Student: How can a binder cover a patch of aromatic and aliphatic side chains while also satisfying the charges and backbone groups around it? That is the problem posed by this DUF4440 domain-containing protein from Rhodobacterales.

The target sequence is: METSMIFPLRSCAVVAFSAIATFAQAGAPDDIAARNSQFETAFNSGNASGVAALYTPDAVVMPPSAAPIEGREGISALWQSFIDAGAADLHLVRSDLEVLGDTANEAGTLSLTVPDGNGGRATFNGKYIVIWKRLDDVWHLDRDIWNETPSE

The starting binder, with 87 residues, is: QSLEELFEEFEDLDLAGFIKGFAALLAKYKKKAKEAPDPEEKKYYREEYYRLLKKLRYIGKNQFGSRMINIILAALENKYAIDDDDD

Modelled complex:
């Protein structure tokens, strides 16, 4: 006899949880895009420690043909070494993003340039996977791997 | 320290250490050649620079055989090129 009370109450609760989860996930893509813009800005201004600060404290970076690098100190040293060589014009383009609560999986492409010795610059084009973690409402890079996308 | 010991150290460096060490060593020998007081000492440091460069390229290619690393090392080679200081 109380059938109407059971259906509305349970349905409303399920919808409310689904709406909250959907609304929370809708904000993460833009927040992560802002972090990628901060990455570009820090790198392109020569701020290797600023780049490293965008990672989690125990993040792992996996450069092509090199051992993994753990933690912000090593990550800062890596990016500083690229900057000191004249690497510039870093550009990151998202191809795909999957947000799973406080973790996100991003695929994308990157480009940067280095001096070529003839007064010009050589371009590197690559592709990446980044695993993001949200810590204290801020998204950080936690795993970062990339390799070259061969030119034509 | 001997060049052999130096090359063994480079073989054990991680990527960041290798790039930094490569730059520092090229810059060092470029400076020594520039500041050398006579032509024979200048020639000595220029010859050592090219010997180091050849060996370090070989080590770097074997340990970090990616195009990204190769263009970064080439950029450092150009930045510290020894022959652009012929005055």
């Amino acid at each position: 006899m109380e059938t109407s009370m059971i259906f509305p109450l349970r349905s409303c609760a399920v919808v409310a949880f689904s709406a909250i989860a959907t609304f929370a996930q809708a904000g993460a893509p833009d927040d992560i895009a802002a972090r990628n813009s901060q990455f570009e800005t820090a790198f392109n201004s020569g701020n290797a420690s600023g780049v490293a600060a965008l990672y989690t404290p125990d993040a792992v970076v996996m450069p092509p043909s090199a051992a993994p690098i753990e933690g912000r100190e090593g990550i800062s040293a890596l990016w500083q070494s690229f900057i000191d060589a004249g690497a510039a014009d870093l550009h990151l383009v998202r191809s795909d993003l999957e947000v799973l609560g406080d973790t996100a999986n991003e695929a994308g492409t990157l480009s940067l340039t280095v001096p070529d010795g003839n007064g010009g610059r050589a371009t590197f084009n690559g592709k990446y996977i980044v695993i993001w973690k949200r810590l204290d409402d801020v998204w950080h890079l936690d795993r970062d791997i990339w390799n070259e996308t061969p030119s034509e | 320290q001997s060049l052999e010991e130096l090359f063994e150290e480079f073989e054990d460096l991680d990527l960041a250490g290798f790039i930094k060490g490569f730059a520092a060593l090229l810059a060092k020998y470029k400076k020594k050649a520039k500041e050398a007081p006579d032509p024979e000492e200048k020639k000595y440091y220029r010859e050592e620079y090219y010997r180091l460069l050849k060996k370090l390229r070989y080590i770097g290619k074997n340990q970090f055989g990616s195009r990204m690393i190769n263009i970064i090392l080439a950029a450092l080679e150009n930045k510290y090129a020894i022959d652009d200081d012929d005055d």

Tutor: The complexes are models, so every binding outcome is a prediction, not a measurement. Each round is compared with the baseline, the best design so far. Mutated residues always belong to the binder, and the residues they touch to the target.

Student: Ala16, in the binder's second helix, rests against Ala77 and Leu78. Does Ala16→Asp enhance binding?

Tutor: No, predicted binding is diminished, and no reliable pose emerges. A carboxylate probably loses water here without finding a polar partner.

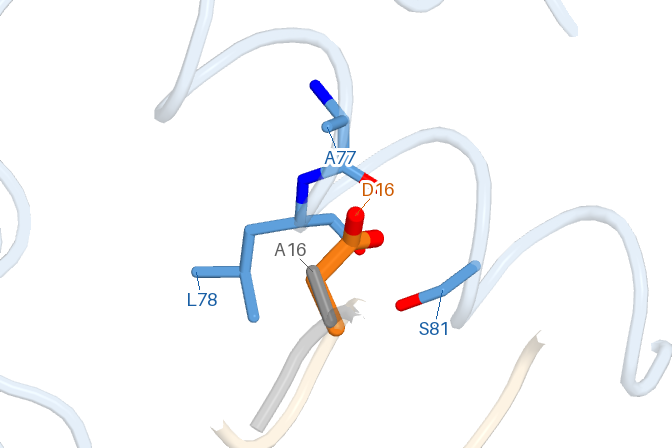
Ala16→Asp overlaid on the earlier pose near Ala77, Leu78 and Ser81, with the old side chain gray, the new orange and the target blue. Each close-up shows one of several predicted models, with close polar atoms joined by dashes; a bond that most other predictions lack is treated as absent in the text.

Student: Ile71, in the fourth helix, touches Val114. Does Ile71→Leu retain, exceed or fall short of baseline binding?

Tutor: It far exceeds it in the prediction and becomes the baseline. Leu71 keeps Val114 and reaches Phe124, perhaps because it branches farther from the backbone. Elsewhere, binder Gly65 gains a backbone hydrogen bond to Ser65, while Ala16 loses Leu78.

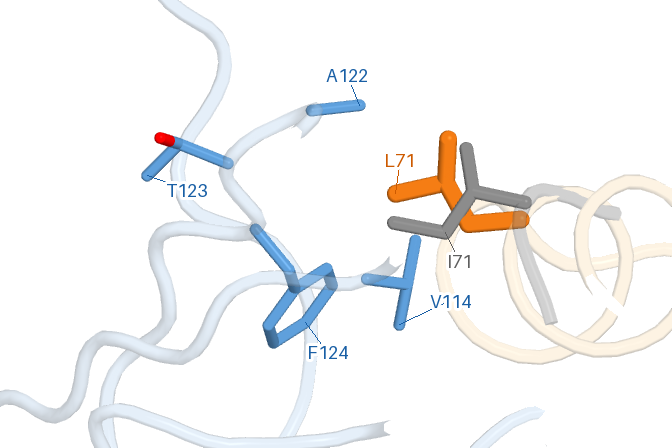
Ile71→Leu beside Val114, Ala122, Thr123 and Phe124.

Student: Neighboring Ile72 lies against Phe82 and Ala85. Does Ile72→Leu reduce affinity?

Tutor: No, predicted affinity seems steady, and the baseline stands. Leucine keeps both partners, so branching appears less important here.

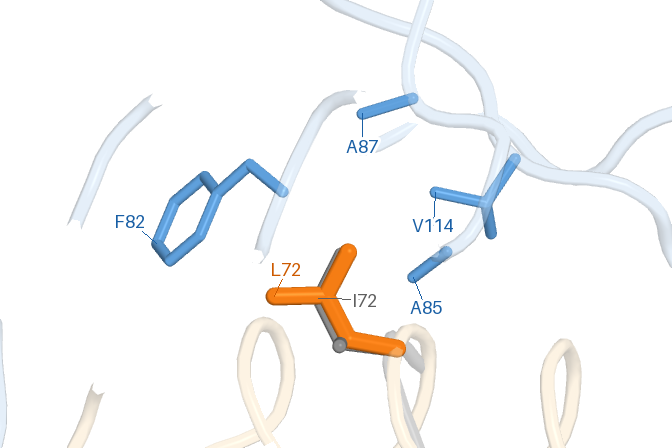
Ile72→Leu with Phe82, Ala85, Ala87 and Val114.

Student: Farther along that helix, Leu76 meets Ala85. Does Leu76→Ile leave binding intact?

Tutor: Yes, essentially untouched in the model, so we keep leucine. Either isomer covers Ala85.

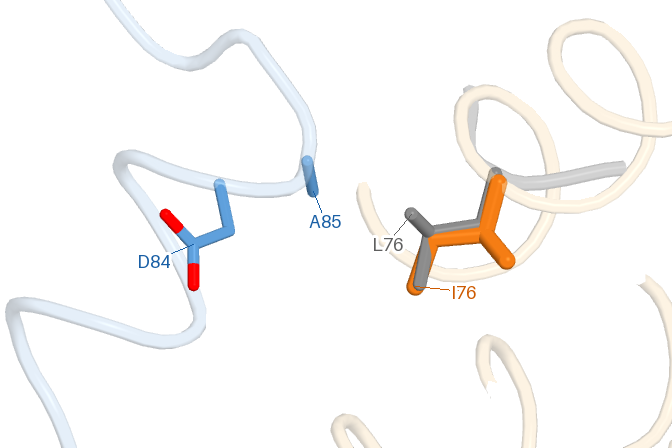
Leu76→Ile near Asp84 and Ala85.

Student: Asn62, in the third helix, has no lasting target contact. Is Asn62→Arg likely to gain or lose affinity?

Tutor: Likely neither, by the prediction, and it is set aside. The longer, charged side chain finds no steady partner either.

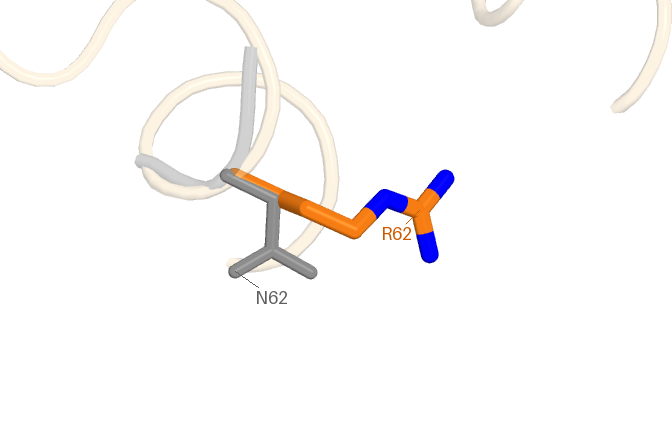
Asn62→Arg, with no target residue close enough to show.

Student: Phe64, in the loop before the fourth helix, touches Ala66, and Leu76 touches Ala85. Does Phe64→His + Leu76→Asn enhance binding?

Tutor: No, predicted binding is greatly diminished, with no dependable pose. Both nonpolar contacts turn polar, a plausible cost, though we cannot divide the blame.

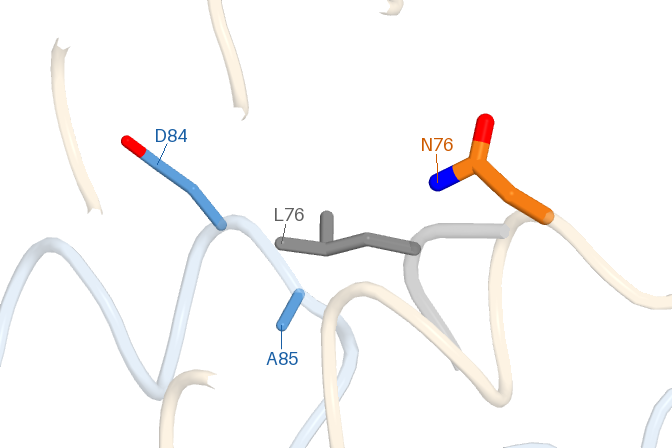
Leu76→Asn overlaid on the earlier pose near Asp84 and Ala85.

Student: Ser2, at the binder's N-terminal end, has no stable contact, while Gly65 bonds to Ser65 through its backbone. How does Ser2→Thr + Gly65→Asn compare with the baseline?

Tutor: It exceeds it in predicted binding, and both mutations carry forward. Asn65 keeps the backbone bond and Thr2 finds no partner, so the contacts don't explain the gain.

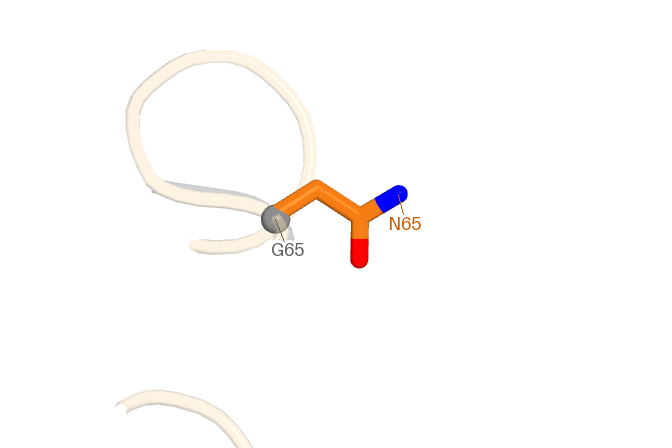
Gly65→Asn, with no target residue near enough to draw.

Student: Ala16 touches Ala77 and Leu78 in this baseline, and Met68, in the fourth helix, nestles against Phe82, Phe124 and Trp146. Does Ala16→Ser + Met68→Trp reduce affinity?

Tutor: Yes, predicted affinity drops sharply. Ser16 holds only Ala77. Trp68 adds Trp79, Leu110 and Leu112, but binder Ile69 loses Phe82. The big indole may crowd the pocket, or serine's polarity may hurt. More contacts need not mean a better fit.

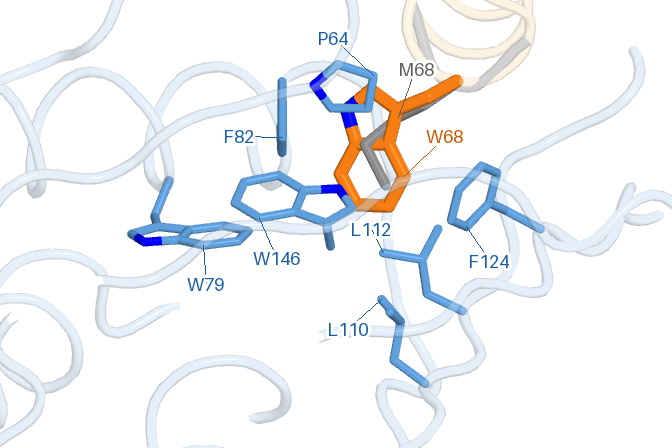
Met68→Trp among Pro64, Trp79, Phe82, Leu110, Leu112, Phe124 and Trp146.

Student: Met68 has those same aromatic partners, and Ala75, on the same helix, touches Val114. Does Met68→Phe + Ala75→Gly leave binding intact?

Tutor: Yes, predicted binding is essentially unchanged, as is the baseline. Phe68 keeps the aromatics and adds Pro64, while Gly75 only grazes the target. Binder Leu76 gains a backbone hydrogen bond to Ala85 as Arg67 loses its bond to Thr123, so gains and losses may cancel.

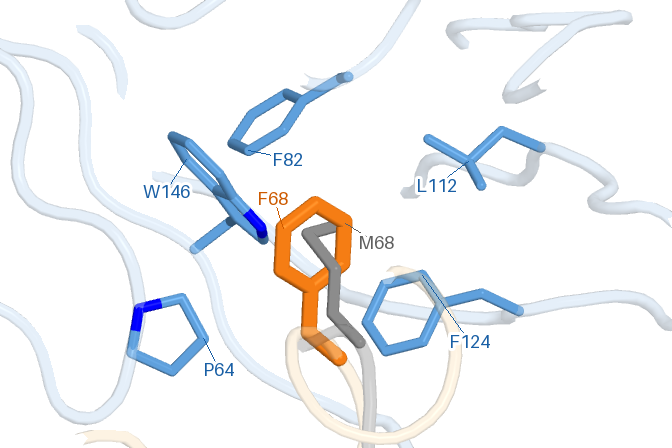
Met68→Phe among Pro64, Phe82, Leu112, Phe124 and Trp146.

Student: Ile72 still touches Phe82 and Ala85. Would Ile72→Ala gain or lose affinity?

Tutor: Probably neither; computed affinity holds, and isoleucine stays. Ala72 retains Phe82 but gives up Ala85, suggesting that bulk here is dispensable.

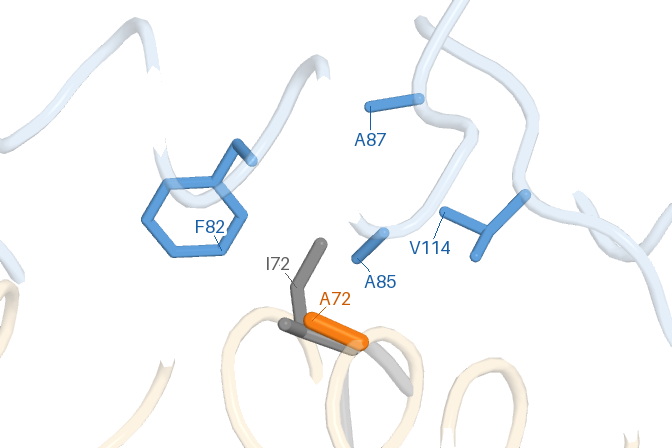
Ile72→Ala with Phe82, Ala85, Ala87 and Val114.

Student: Gln63, in the third helix, brushes Ser65, and Met68 sits in its aromatic pocket. Does Gln63→Arg + Met68→Leu enhance binding?

Tutor: Yes, predicted binding is enhanced, making this the baseline. Arg63 still only brushes Ser65, and Leu68 meets the same three aromatics. Less flexible than methionine, leucine may settle in more readily, but neither mutation can be credited alone.

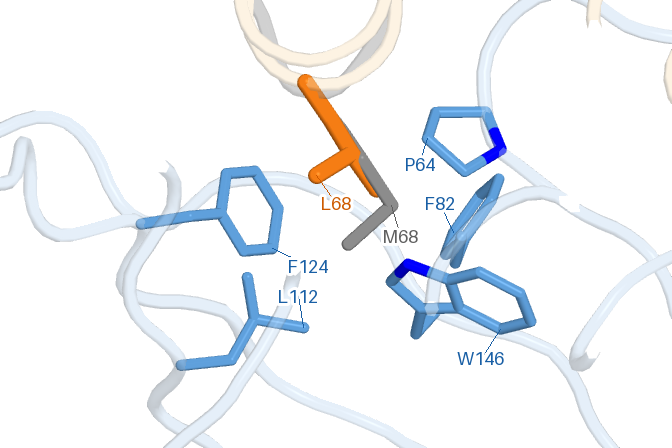
Met68→Leu among Pro64, Phe82, Leu112, Phe124 and Trp146.

Student: Now Leu68 occupies that pocket and Leu71 leans on Val114. Does Leu68→Tyr + Leu71→Trp match, exceed or fall short of the baseline?

Tutor: It falls far short in the prediction and has no convincing pose. Two large rings may not fit, and tyrosine's hydroxyl could be buried without a partner.

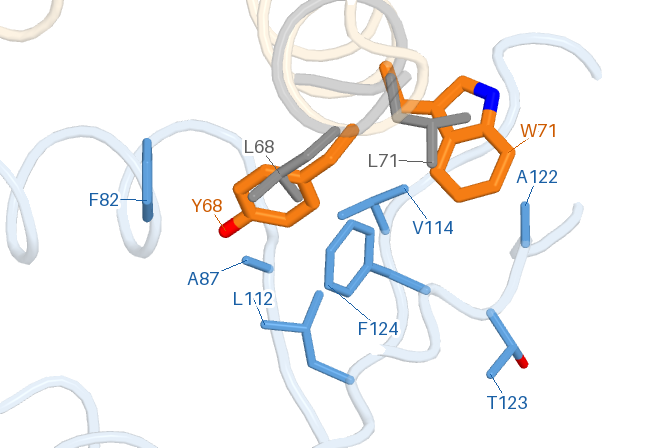
Leu68→Tyr + Leu71→Trp with Phe82, Ala87, Leu112, Val114, Ala122, Thr123 and Phe124.

Student: Tyr50, in the third helix, makes no consistent target contact. Does Tyr50→Arg reduce affinity?

Tutor: No, modeled affinity seems steady, and tyrosine remains. Arginine doesn't engage the target either.

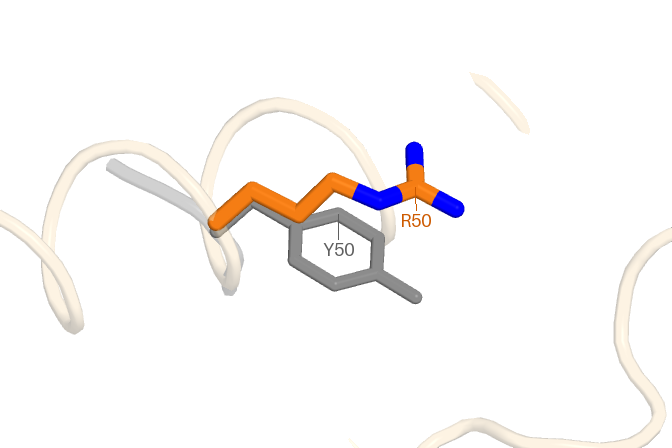
Tyr50→Arg, with no target residue within drawing range.

Student: Phe64 touches Ala66, while Ile72 here contacts Phe82, Ala85 and Val114. Does Phe64→Met + Ile72→Val leave binding intact?

Tutor: No, it badly impairs predicted binding. Met64 leaves Ala66 and merely skims Ser65, and Val72 keeps only Phe82. Since even alanine is tolerated at 72, I suspect the lost ring at 64, although valine's poor fit to helices could contribute.

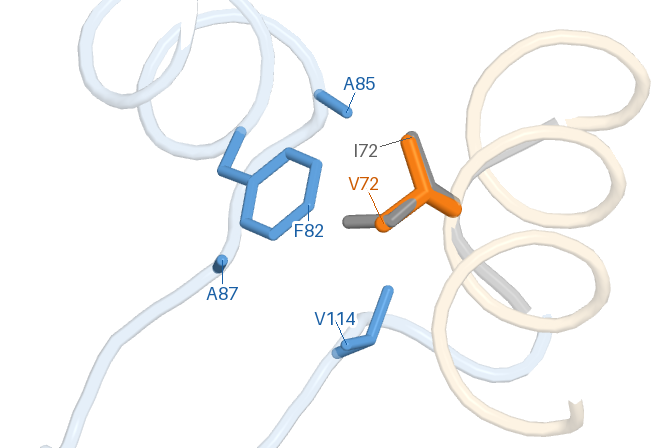
Ile72→Val with Phe82, Ala85, Ala87 and Val114.

Student: Gln1, at the binder's tip, has no steady partner. Is Gln1→Met likely to gain or lose affinity?

Tutor: Likely neither, according to the model, so it isn't kept. Methionine stays unengaged too.

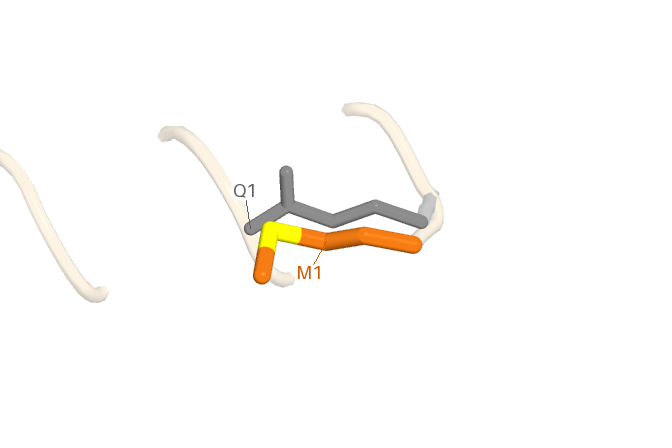
Gln1→Met, with no target residue close enough to show.

Student: Leu68 contacts the three aromatics, and Ala75 now touches Pro115. Does Leu68→His + Ala75→Asn enhance binding?

Tutor: No, predicted binding is much diminished, and the pose becomes uncertain. Polar groups against these nonpolar partners are the likely trouble, at either position or both.

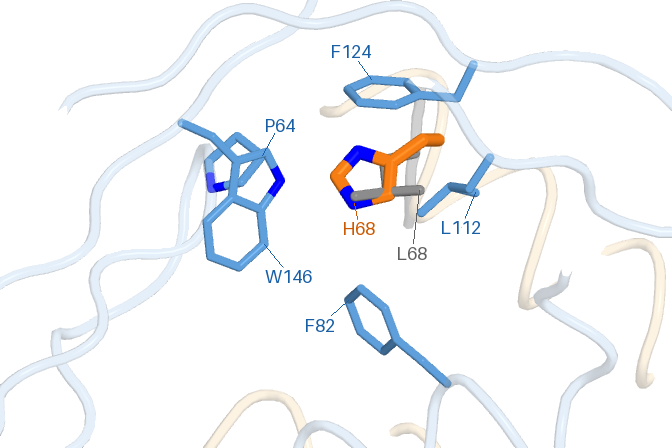
Leu68→His with Pro64, Phe82, Leu112, Phe124 and Trp146.

Student: Lys32, in the second helix, has no persistent target contact. Does Lys32→Leu retain baseline binding?

Tutor: It does in the prediction, and the baseline stands. Leu32 stays off the interface, and binder Ala16 regains Leu78 without evident benefit.

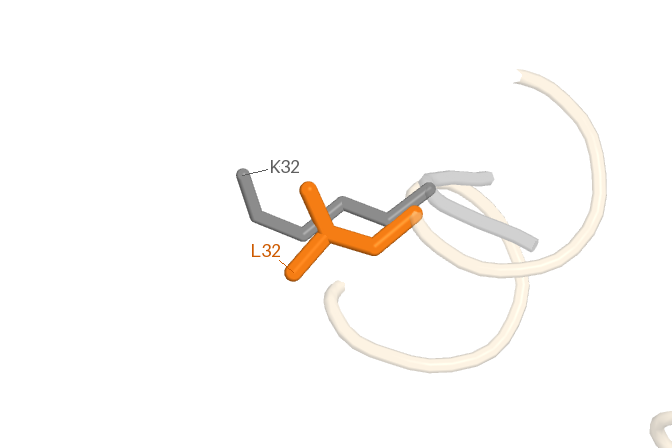
Lys32→Leu, with no target residue near enough to draw.

Student: Which design comes out best?

Tutor: The one carrying Ser2→Thr + Gln63→Arg + Gly65→Asn + Met68→Leu + Ile71→Leu. It is predicted to bind far better than the start, with a confidently modeled interface.

Its sequence is: QTLEELFEEFEDLDLAGFIKGFAALLAKYKKKAKEAPDPEEKKYYREEYYRLLKKLRYIGKNRFNSRLINLILAALENKYAIDDDDD

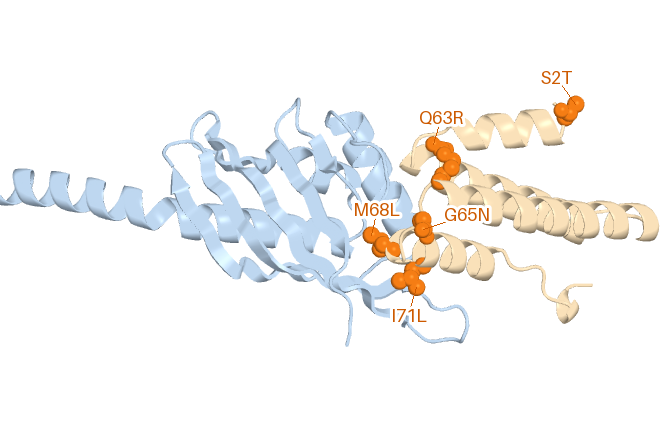
The final complex, with the target pale blue, the binder pale orange and the side chains that differ from the start as orange spheres.

Student: So what does this target want from a binder?

Tutor: The predictions favor moderately sized nonpolar side chains along the fourth helix. Leucine at 71, against Val114, is the clearest single gain. Position 68 needs to fit among Phe82, Phe124 and Trp146: the best design uses leucine, though methionine and phenylalanine appear workable. Position 72 accepts isoleucine, leucine or alanine, and 76 either leucine or isoleucine. Phe64 seems worth keeping against Ala66, as does a small, uncharged residue at 16.

Binder Leu15, Ile19 and Ile69 extend the nonpolar face, while Arg67 forms a salt bridge with Glu148 and Lys79 bonds to the backbone of Asp84, but none of these is varied here. The predictions argue against aspartate at 16 and, from paired mutations only, against tryptophan, tyrosine or histidine at 68, a bulky ring at 71, and polar replacements at 64, 75 or 76.